Client: This site on the tail terminator is mostly β-strand, with greasy side chains lying among charged and polar ones. How does a nanobody cover the first kind while satisfying the second?

The target sequence: MTHPLTLWAQQDAAQRVRNLLRKAFKEKERVRADLPPGWTPAKGPYMTVVSDGTPHTEPGYTREVVRVTVHAHDAPTARKLLVAADAALLSPLQVRLYRIKAGAGLIVIKDSRVGGWVASATYTVTLGRKPMEVT

The starting nanobody: EVQLVESGGGLVQAGGFLRLSCELRGSSADKYAVAWFRQAPGKEREFVAGMNGFTFYAEFVKGRFTISRDNAKSTVYLQMSSLKPEDTAIYFCARGDSRMLDLNPEQYPYWGRGTQVTVSS

This is the structural model for those sequences.
Amino acid sequence: MTHPLTLWAQQDAAQRVRNLLRKAFKEKERVRADLPPGWTPAKGPYMTVVSDGTPHTEPGYTREVVRVTVHAHDAPTARKLLVAADAALLSPLQVRLYRIKAGAGLIVIKDSRVGGWVASATYTVTLGRKPMEVT
Amino acid sequence: EVQLVESGGGLVQAGGFLRLSCELRGSSADKYAVAWFRQAPGKEREFVAGMNGFTFYAEFVKGRFTISRDNAKSTVYLQMSSLKPEDTAIYFCARGDSRMLDLNPEQYPYWGRGTQVTVSS
Repeated sequence: MTHPLTLWAQQDAAQRVRNLLRKAFKEKERVRADLPPGWTPAKGPYMTVVSDGTPHTEPGYTREVVRVTVHAHDAPTARKLLVAADAALLSPLQVRLYRIKAGAGLIVIKDSRVGGWVASATYTVTLGRKPMEVT
Repeated sequence: EVQLVESGGGLVQAGGFLRLSCELRGSSADKYAVAWFRQAPGKEREFVAGMNGFTFYAEFVKGRFTISRDNAKSTVYLQMSSLKPEDTAIYFCARGDSRMLDLNPEQYPYWGRGTQVTVSS
């Protein structure tokens, strides 16, 4: 006879940020964990959201670094979309609900392999651990 | 004459750590984009990390690597942790002609000879 155990698991901050940005942009297909194979600027802008790890882990919460990256055909488009994502993530409501803070500032780089541009920034997301049952 | 000299590679067990160094002789480390690329056997060189006052990492890095520099020594570092067998490659340091980072290795005119990193399982 076993009793269920309640453990406190880390939440997925990158998935939380992806969900927030999909909702904010009303976009389900172009905000993902990775850039699809064969993407080119002609296919339109694309946003990736990944974890850069958890430099701070505590028993009750995690502080995870989340990187948001926009791929586009030119630098102004890449920067503009990243700034819009920044505004969505750092809005007063989102900051209060999800404890999202700015991390490393915006960088714009080239991707001349495909004739494109990339804008990227990071955010620190603090999430309480969630209960889970282990059988 | 600009010359890039990598060092710090070697054989390490999975989960291990290495620090790669790239000394930029005849050049400052802070006026130009500097990037690390890697090339596994039979594959194309791929961007790993770069800096130009800010830092950018390839998505596969996932926080395991940190790029930094020491301007007094004209040296750029790649601190690698949580190494995996998939990280096995020759690691190259490259410098651009401007502060603009590019994911395309063909846009870098200056390269080191590379340093081998081998991660055993």

Consultant: We can follow that through mutations of the binder, numbered sequentially along the chain instead of by an antibody scheme. Structures and outcomes here are all predictions, with no measured affinities behind them.

Client: Binder Tyr57, in CDR2, only grazes target Arg67. How would you describe the impact of Tyr57Ala on binding?

Consultant: Strongly positive, by prediction, so this becomes the running best. Alanine still just brushes Arg67, but binder Phe56 gains packing against target Arg67 and Thr69, and binder Glu59 a hydrogen bond to target His71. Removing the rigid ring may let its neighbours settle onto the sheet.

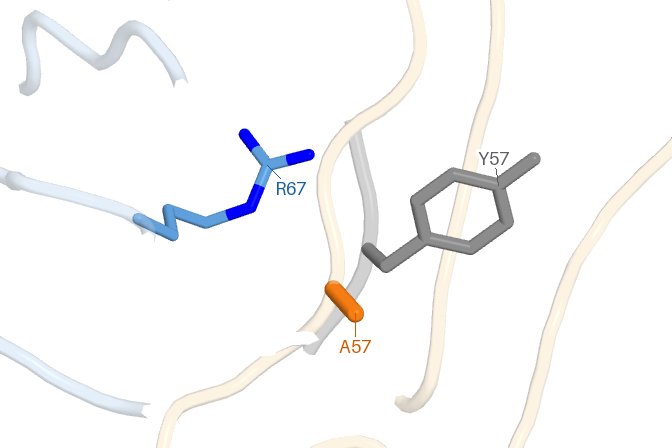
Tyr57Ala beside target Arg67, with the old side chain gray, the new one orange and target residues blue. In every panel, a dashed line is a polar contact in that particular model; a bond that most other predictions lack is treated as absent in the text.

Client: Asp102, in CDR3, rests against target Lys110 and hydrogen-bonds to Ser112, including its backbone. How does Asp102Ser stack up against the running best?

Consultant: Far behind in predicted binding, with no reliable pose. Serine is shorter and uncharged, and probably cannot reproduce the carboxylate's hydrogen bonds.

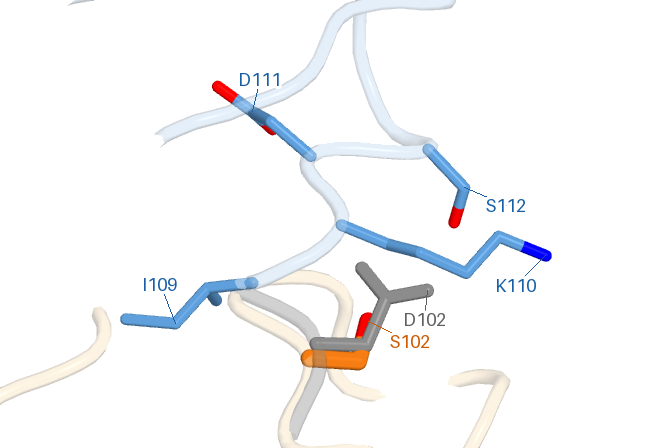
Asp102Ser overlaid on the earlier pose, with target Lys110, Asp111 and Ser112.

Client: Ala57 skims target Arg67, and binder Asp97 has no steady contact. Do Ala57Tyr and Asp97Gly make the binder stick better?

Consultant: No, predicted binding is much worse, and the pose becomes uncertain. Restoring tyrosine presumably undoes the earlier gain. Glycine might also loosen CDR3, but its share is unknown.

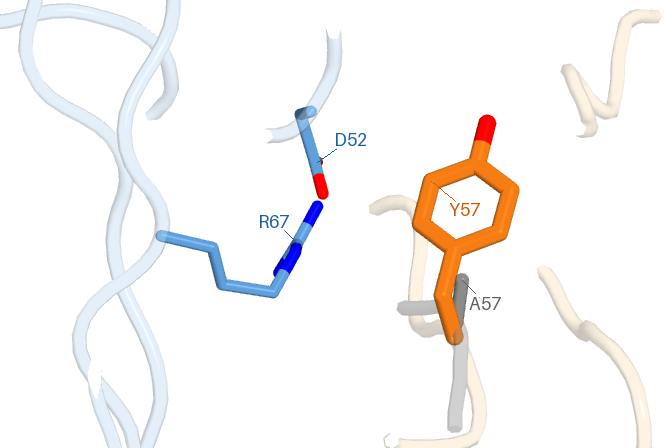
Ala57Tyr overlaid on the earlier pose, near target Asp52 and Arg67.

Client: Leu103 lies against target Ile109 and Asp111, and its backbone bonds to that of Lys110. Which way does binding move with Leu103Glu plus Asp97Gly, at that non-contacting position?

Consultant: Sharply downward in the prediction, with no dependable placement. Glutamate would put a negative charge beside a hydrocarbon and another acid, though this pair cannot separate the two mutations.

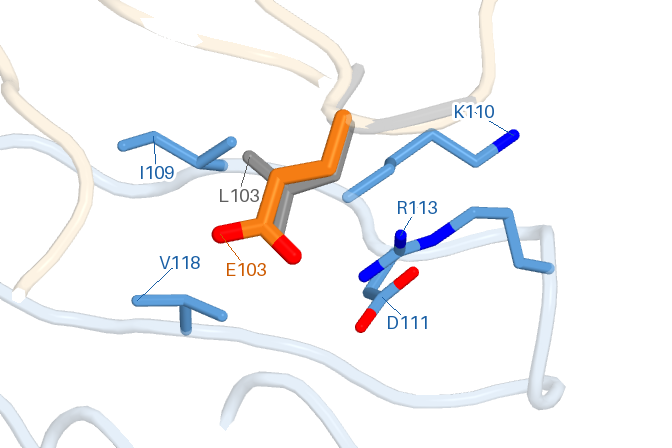
Leu103Glu overlaid on the earlier pose, among target Ile109, Lys110 and Asp111.

Client: Glu59 hydrogen-bonds to target Thr48 and His71 and packs against Thr48 and Val50, while Asp102 holds target Ser112. What impact do Glu59Asp and Asp102Asn have?

Consultant: Very negative, most likely, and no clear pose emerges. Both look conservative, but one shortens the reach and the other removes a charge and turns an acceptor into a donor. Either could be responsible.

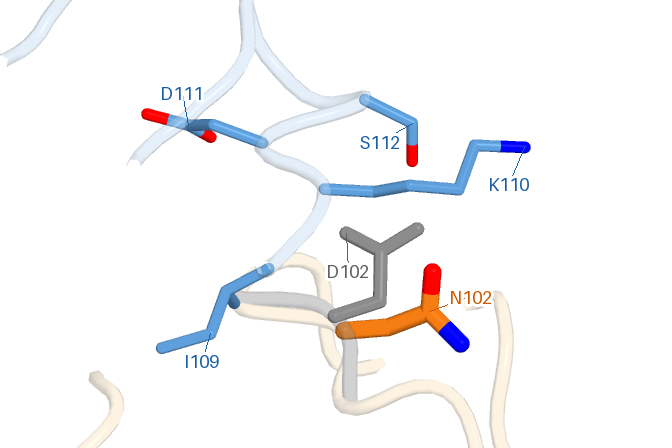
Asp102Asn overlaid on the earlier pose, by target Lys110 and Ser112.

Client: Gln107, in CDR3, makes only glancing contact with target Ser112. How does Gln107Arg compare with the running best?

Consultant: It is predicted to fall far behind. Arginine touches Ser112 just as lightly, so the contacts don't explain the loss.

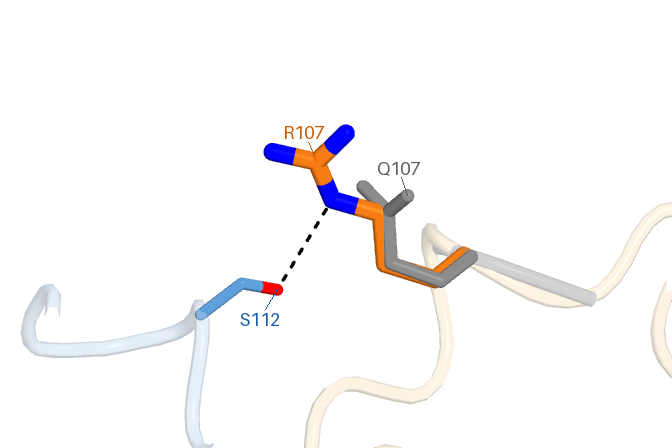
Gln107Arg near target Ser112.

Client: Asn52 brushes target Ile107. Leu101 packs against target Ile109 and pairs backbones with Lys110. Would Asn52Gln with Leu101Val improve binding?

Consultant: No, it is expected to get much worse. Gln52 packs against target Ile107 and bonds to the Val108 backbone, and Val101 keeps leucine's partners, but binder Phe54 loses Ile107. Glutamine may displace that ring, or valine may cover Ile109 less well.

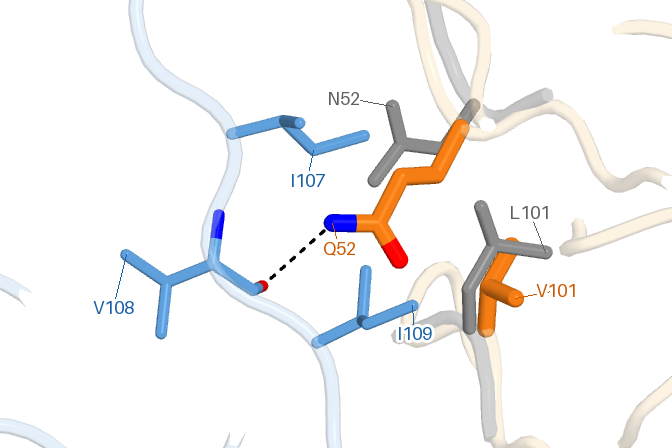
Leu101Val and Asn52Gln, with target Ile107, Val108 and Ile109.

Client: Met100 lies against target Lys110 and Trp117. In which direction does Met100Ala move binding?

Consultant: Steeply downward, by prediction. Alanine makes no lasting contact. Methionine's long, flexible side chain probably covers the tryptophan ring and the lysine's hydrocarbon stem, which a methyl group cannot reach.

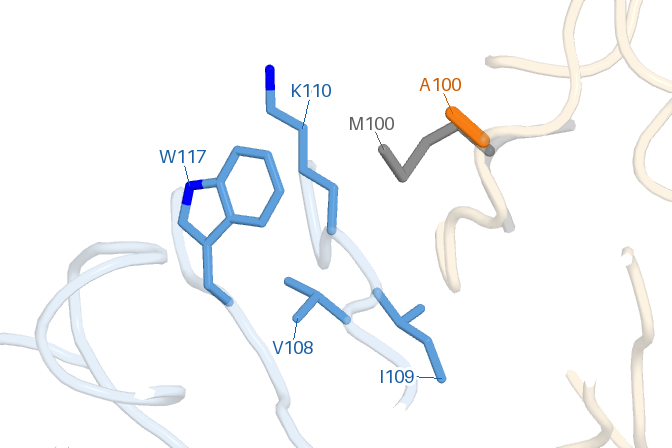
Met100Ala, with target Lys110 and Trp117.

Client: Phe54 sits on target Gly105 and Ile107, and Leu101 on target Ile109. How would you describe the effect of Phe54Trp with Leu101His?

Consultant: Strongly negative, most likely, with no trustworthy pose. Tryptophan adds bulk, while histidine sets a polar ring against a greasy residue. This mutant alone cannot divide the blame.

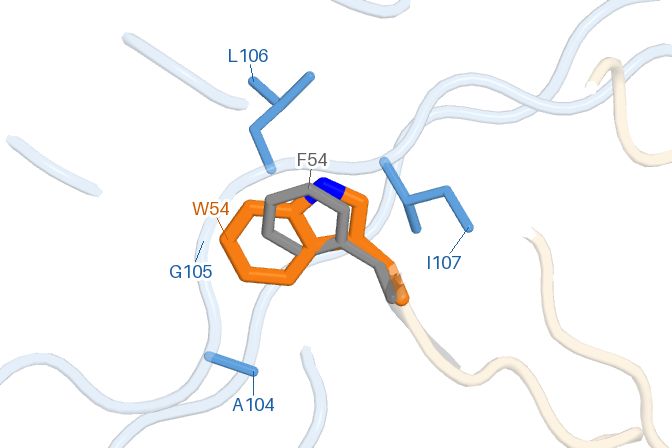
Phe54Trp overlaid on the earlier pose, by target Ala104, Gly105 and Ile107.

Client: Then how does Phe54Trp alone, at that Gly105 and Ile107 contact, stack up?

Consultant: Behind the running best in predicted binding, though less severely. Tryptophan keeps both partners and adds target Ala104, so touching more need not mean fitting better. The milder loss suggests that Leu101His did additional harm in the pair.

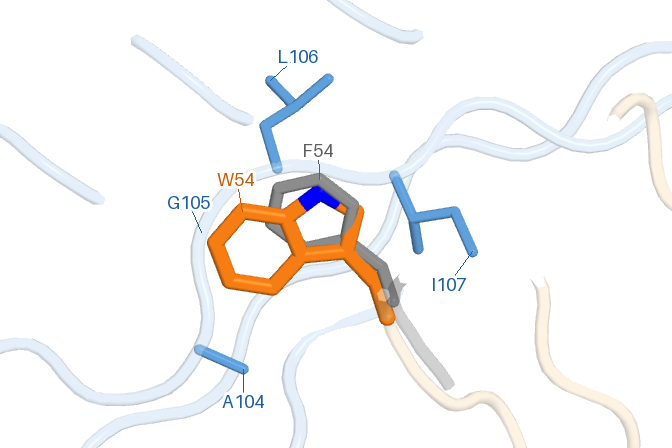
Phe54Trp against target Ala104, Gly105 and Ile107.

Client: Leu101 covers target Ile109, and Asp102 meets target Lys110 and Ser112. Do Leu101Thr and Asp102Tyr tighten binding?

Consultant: No, the prediction is far weaker binding without a settled pose. Threonine offers less nonpolar surface, and tyrosine is a poor stand-in for a compact carboxylate. Both could contribute.

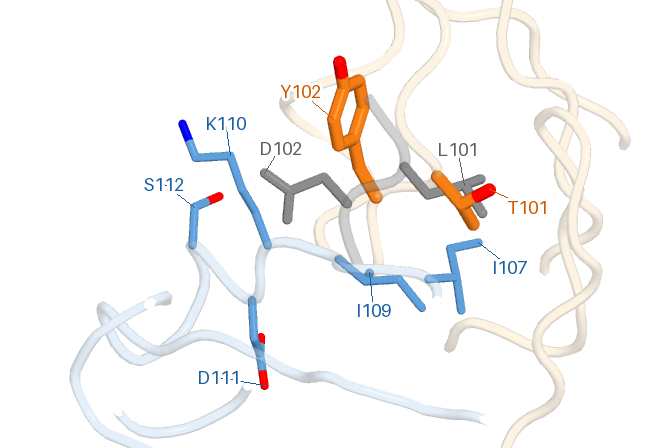
Asp102Tyr and Leu101Thr overlaid on the earlier pose, along target Ile109, Lys110 and Ser112.

Client: Phe54 contacts target Gly105 and Ile107, while Ala57 grazes target Arg67. Which way do Phe54Leu and Ala57Met take binding?

Consultant: Upward: predicted binding improves, and both carry forward into the new running best. Leu54 keeps Ile107, and Met57 lightly touches target Asp52 and Arg67. Binder Lys62 gains a hydrogen bond to the target Ala33 backbone, and binder Met100 reaches target Ile109. Non-aromatic side chains may let CDR2 seat more comfortably, though neither mutation can be credited alone. Evidently position 57 need not be tiny.

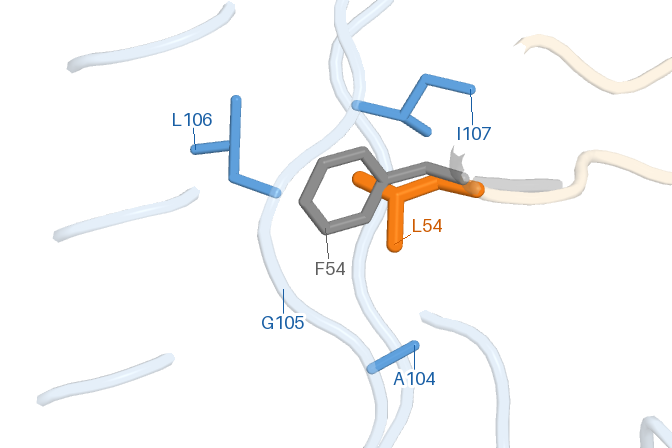
Phe54Leu beside target Gly105 and Ile107.

Client: Leu101 still packs against target Ile109 and bonds to the Lys110 backbone. What is the impact of Leu101Gly?

Consultant: Heavily negative, most likely, and no convincing pose remains. Glycine could still make the backbone bond, but it removes the packing and probably leaves the loop too floppy to hold that pairing.

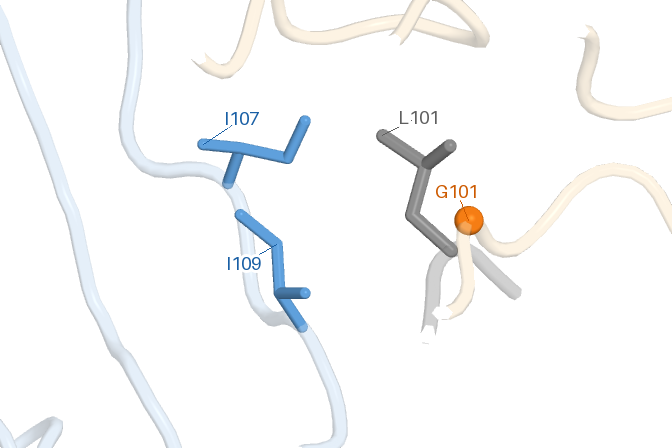
Leu101Gly overlaid on the earlier pose, near target Ile107 and Ile109.

Client: Leu103 still rests on target Ile109 and Asp111. How does Leu103Glu by itself compare with the running best?

Consultant: Far behind by prediction, with no firm pose. So this mutation is damaging even without Asp97Gly, plausibly through lost nonpolar packing and repulsion from Asp111.

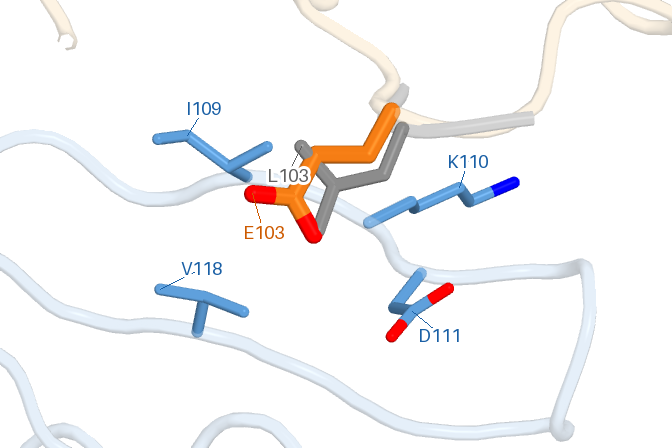
Leu103Glu overlaid on the earlier pose, with target Ile109, Asp111 and Val118.

Client: Glu59 engages target Thr48, Val50 and His71, and Leu101 target Ile109 and Lys110. Does the binder stick better with Glu59Arg and Leu101Ile?

Consultant: No, modelled binding is much worse. Ile101 keeps leucine's contacts. Arg59 still touches Thr48 and bonds to His71, but loses Val50 and the Thr48 hydrogen bond. Binder Thr55 loses its backbone bond to target Arg67, and binder Phe56 leaves target Arg67 and Thr69. The longer, oppositely charged arginine may push CDR2 aside, although isoleucine's branching could also matter.

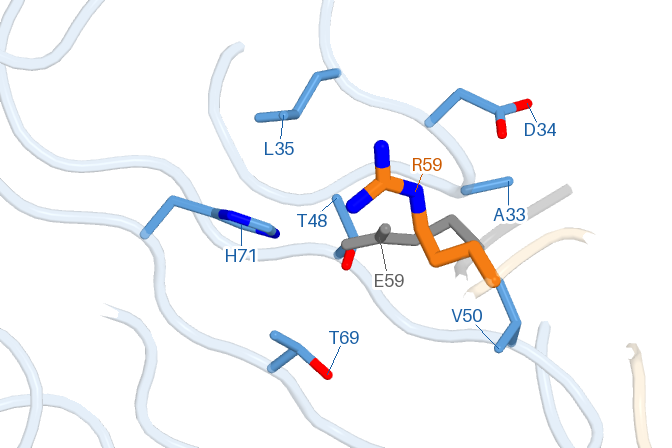
Glu59Arg among target Thr48, Val50 and His71.

Client: Leu54 packs against target Ile107, and Leu103 against target Ile109 and Asp111. What direction do you expect for Leu54Tyr with Leu103Val?

Consultant: Far downward, with no well-defined pose predicted. Tyrosine restores aromatic bulk at 54, and valine shortens the reach at 103. Their separate effects are unresolved.

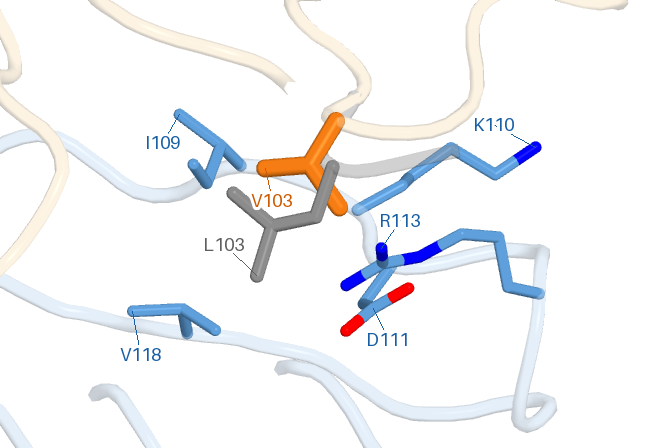
Leu103Val overlaid on the earlier pose, near target Ile109, Lys110 and Asp111.

Client: Thr55 bonds through its backbone to target Arg67, and Glu59 hydrogen-bonds to target Thr48 and His71. How would you describe the impact of Thr55Ile with Glu59Thr?

Consultant: Negative, most likely. Ile55 merely brushes target Ile107, and Thr59 keeps only its packing on target Val50. Binder Phe56 trades target Arg67 and Thr69 for Ile107, and binder Lys62 loses target Ala33. CDR2 seems to slip once its polar anchors go, though either mutation might cause that.

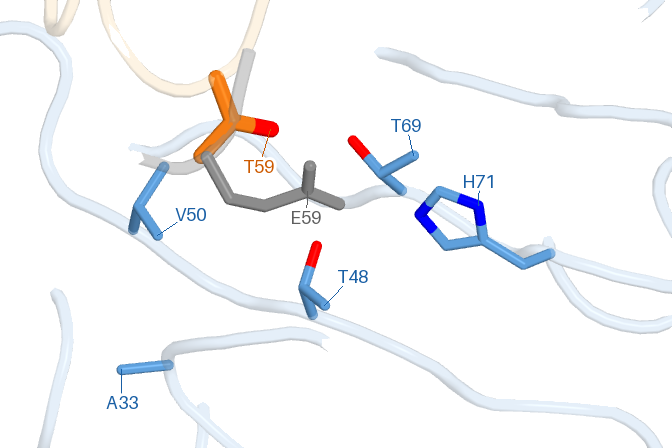
Glu59Thr, with target Thr48, Val50 and His71.

Client: Leu101 and Leu103 both pack against target Ile109 and bond to the Lys110 backbone. How does the Leu101Thr, Leu103Ile mutant stack up?

Consultant: Far behind the running best in the prediction, with no credible pose. Both replacements branch next to the backbone, and threonine adds polarity, so together they may fit Ile109 poorly.

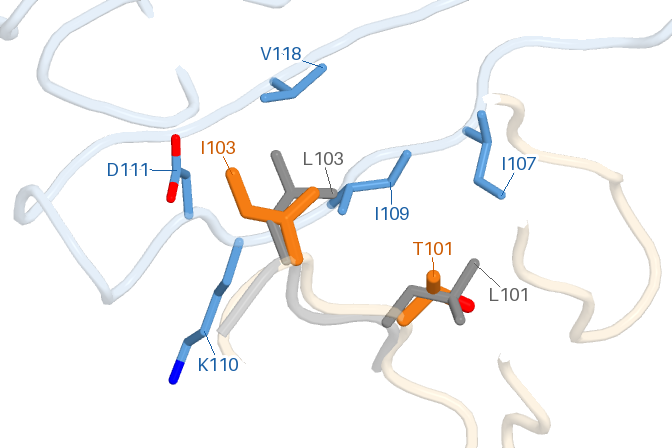
Leu101Thr and Leu103Ile overlaid on the earlier pose, around target Ile109 and Lys110.

Client: Which design comes out best overall?

Consultant: The one carrying Phe54Leu and Tyr57Met, the latter reached by way of alanine. It is predicted to bind far better than the start, with a confidently modelled interface.

Its sequence: EVQLVESGGGLVQAGGFLRLSCELRGSSADKYAVAWFRQAPGKEREFVAGMNGLTFMAEFVKGRFTISRDNAKSTVYLQMSSLKPEDTAIYFCARGDSRMLDLNPEQYPYWGRGTQVTVSS

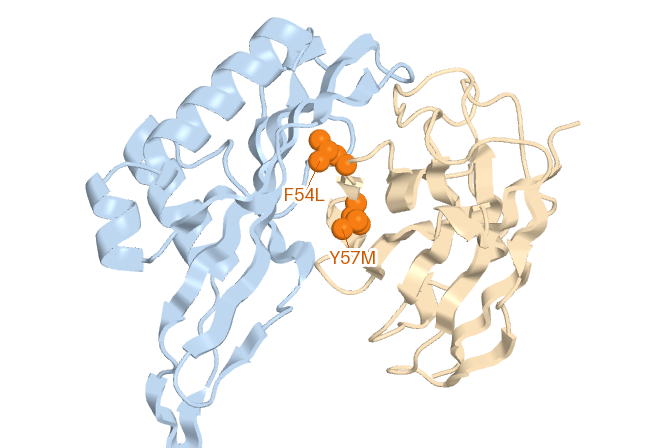
The final complex, with the target pale blue, the binder pale orange and side chains that differ from the start as orange spheres.

Client: So what does this target want from a binder?

Consultant: The predictions favor a CDR3 that pairs backbones with target Lys110 through Leu101 and Leu103, whose side chains cover target Ile109. They favor a long nonpolar Met100 against target Ile109, Lys110 and Trp117, and a compact acidic Asp102 bonding to target Ser112, as Asn104 also does. Every mutant altering positions 100 to 103 fares much worse, though many carry a second mutation.

In CDR2, they favor leucine at 54 on target Ile107, together with methionine at 57. Thr55 bonds to target Arg67, the ring of Phe56 spans target Arg67, Thr69, Ile109, Val118 and Ser120, and glutamate at 59 reaches target Thr48 and His71. The framework joins in: Lys62 forms a salt bridge with target Asp34, and Gly63 pairs backbones with target Ser51.

The predictions argue against tryptophan at 54, tyrosine at 57, serine at 102, an acid at 103, arginine at 107, and stripping the side chain from 100 or 101.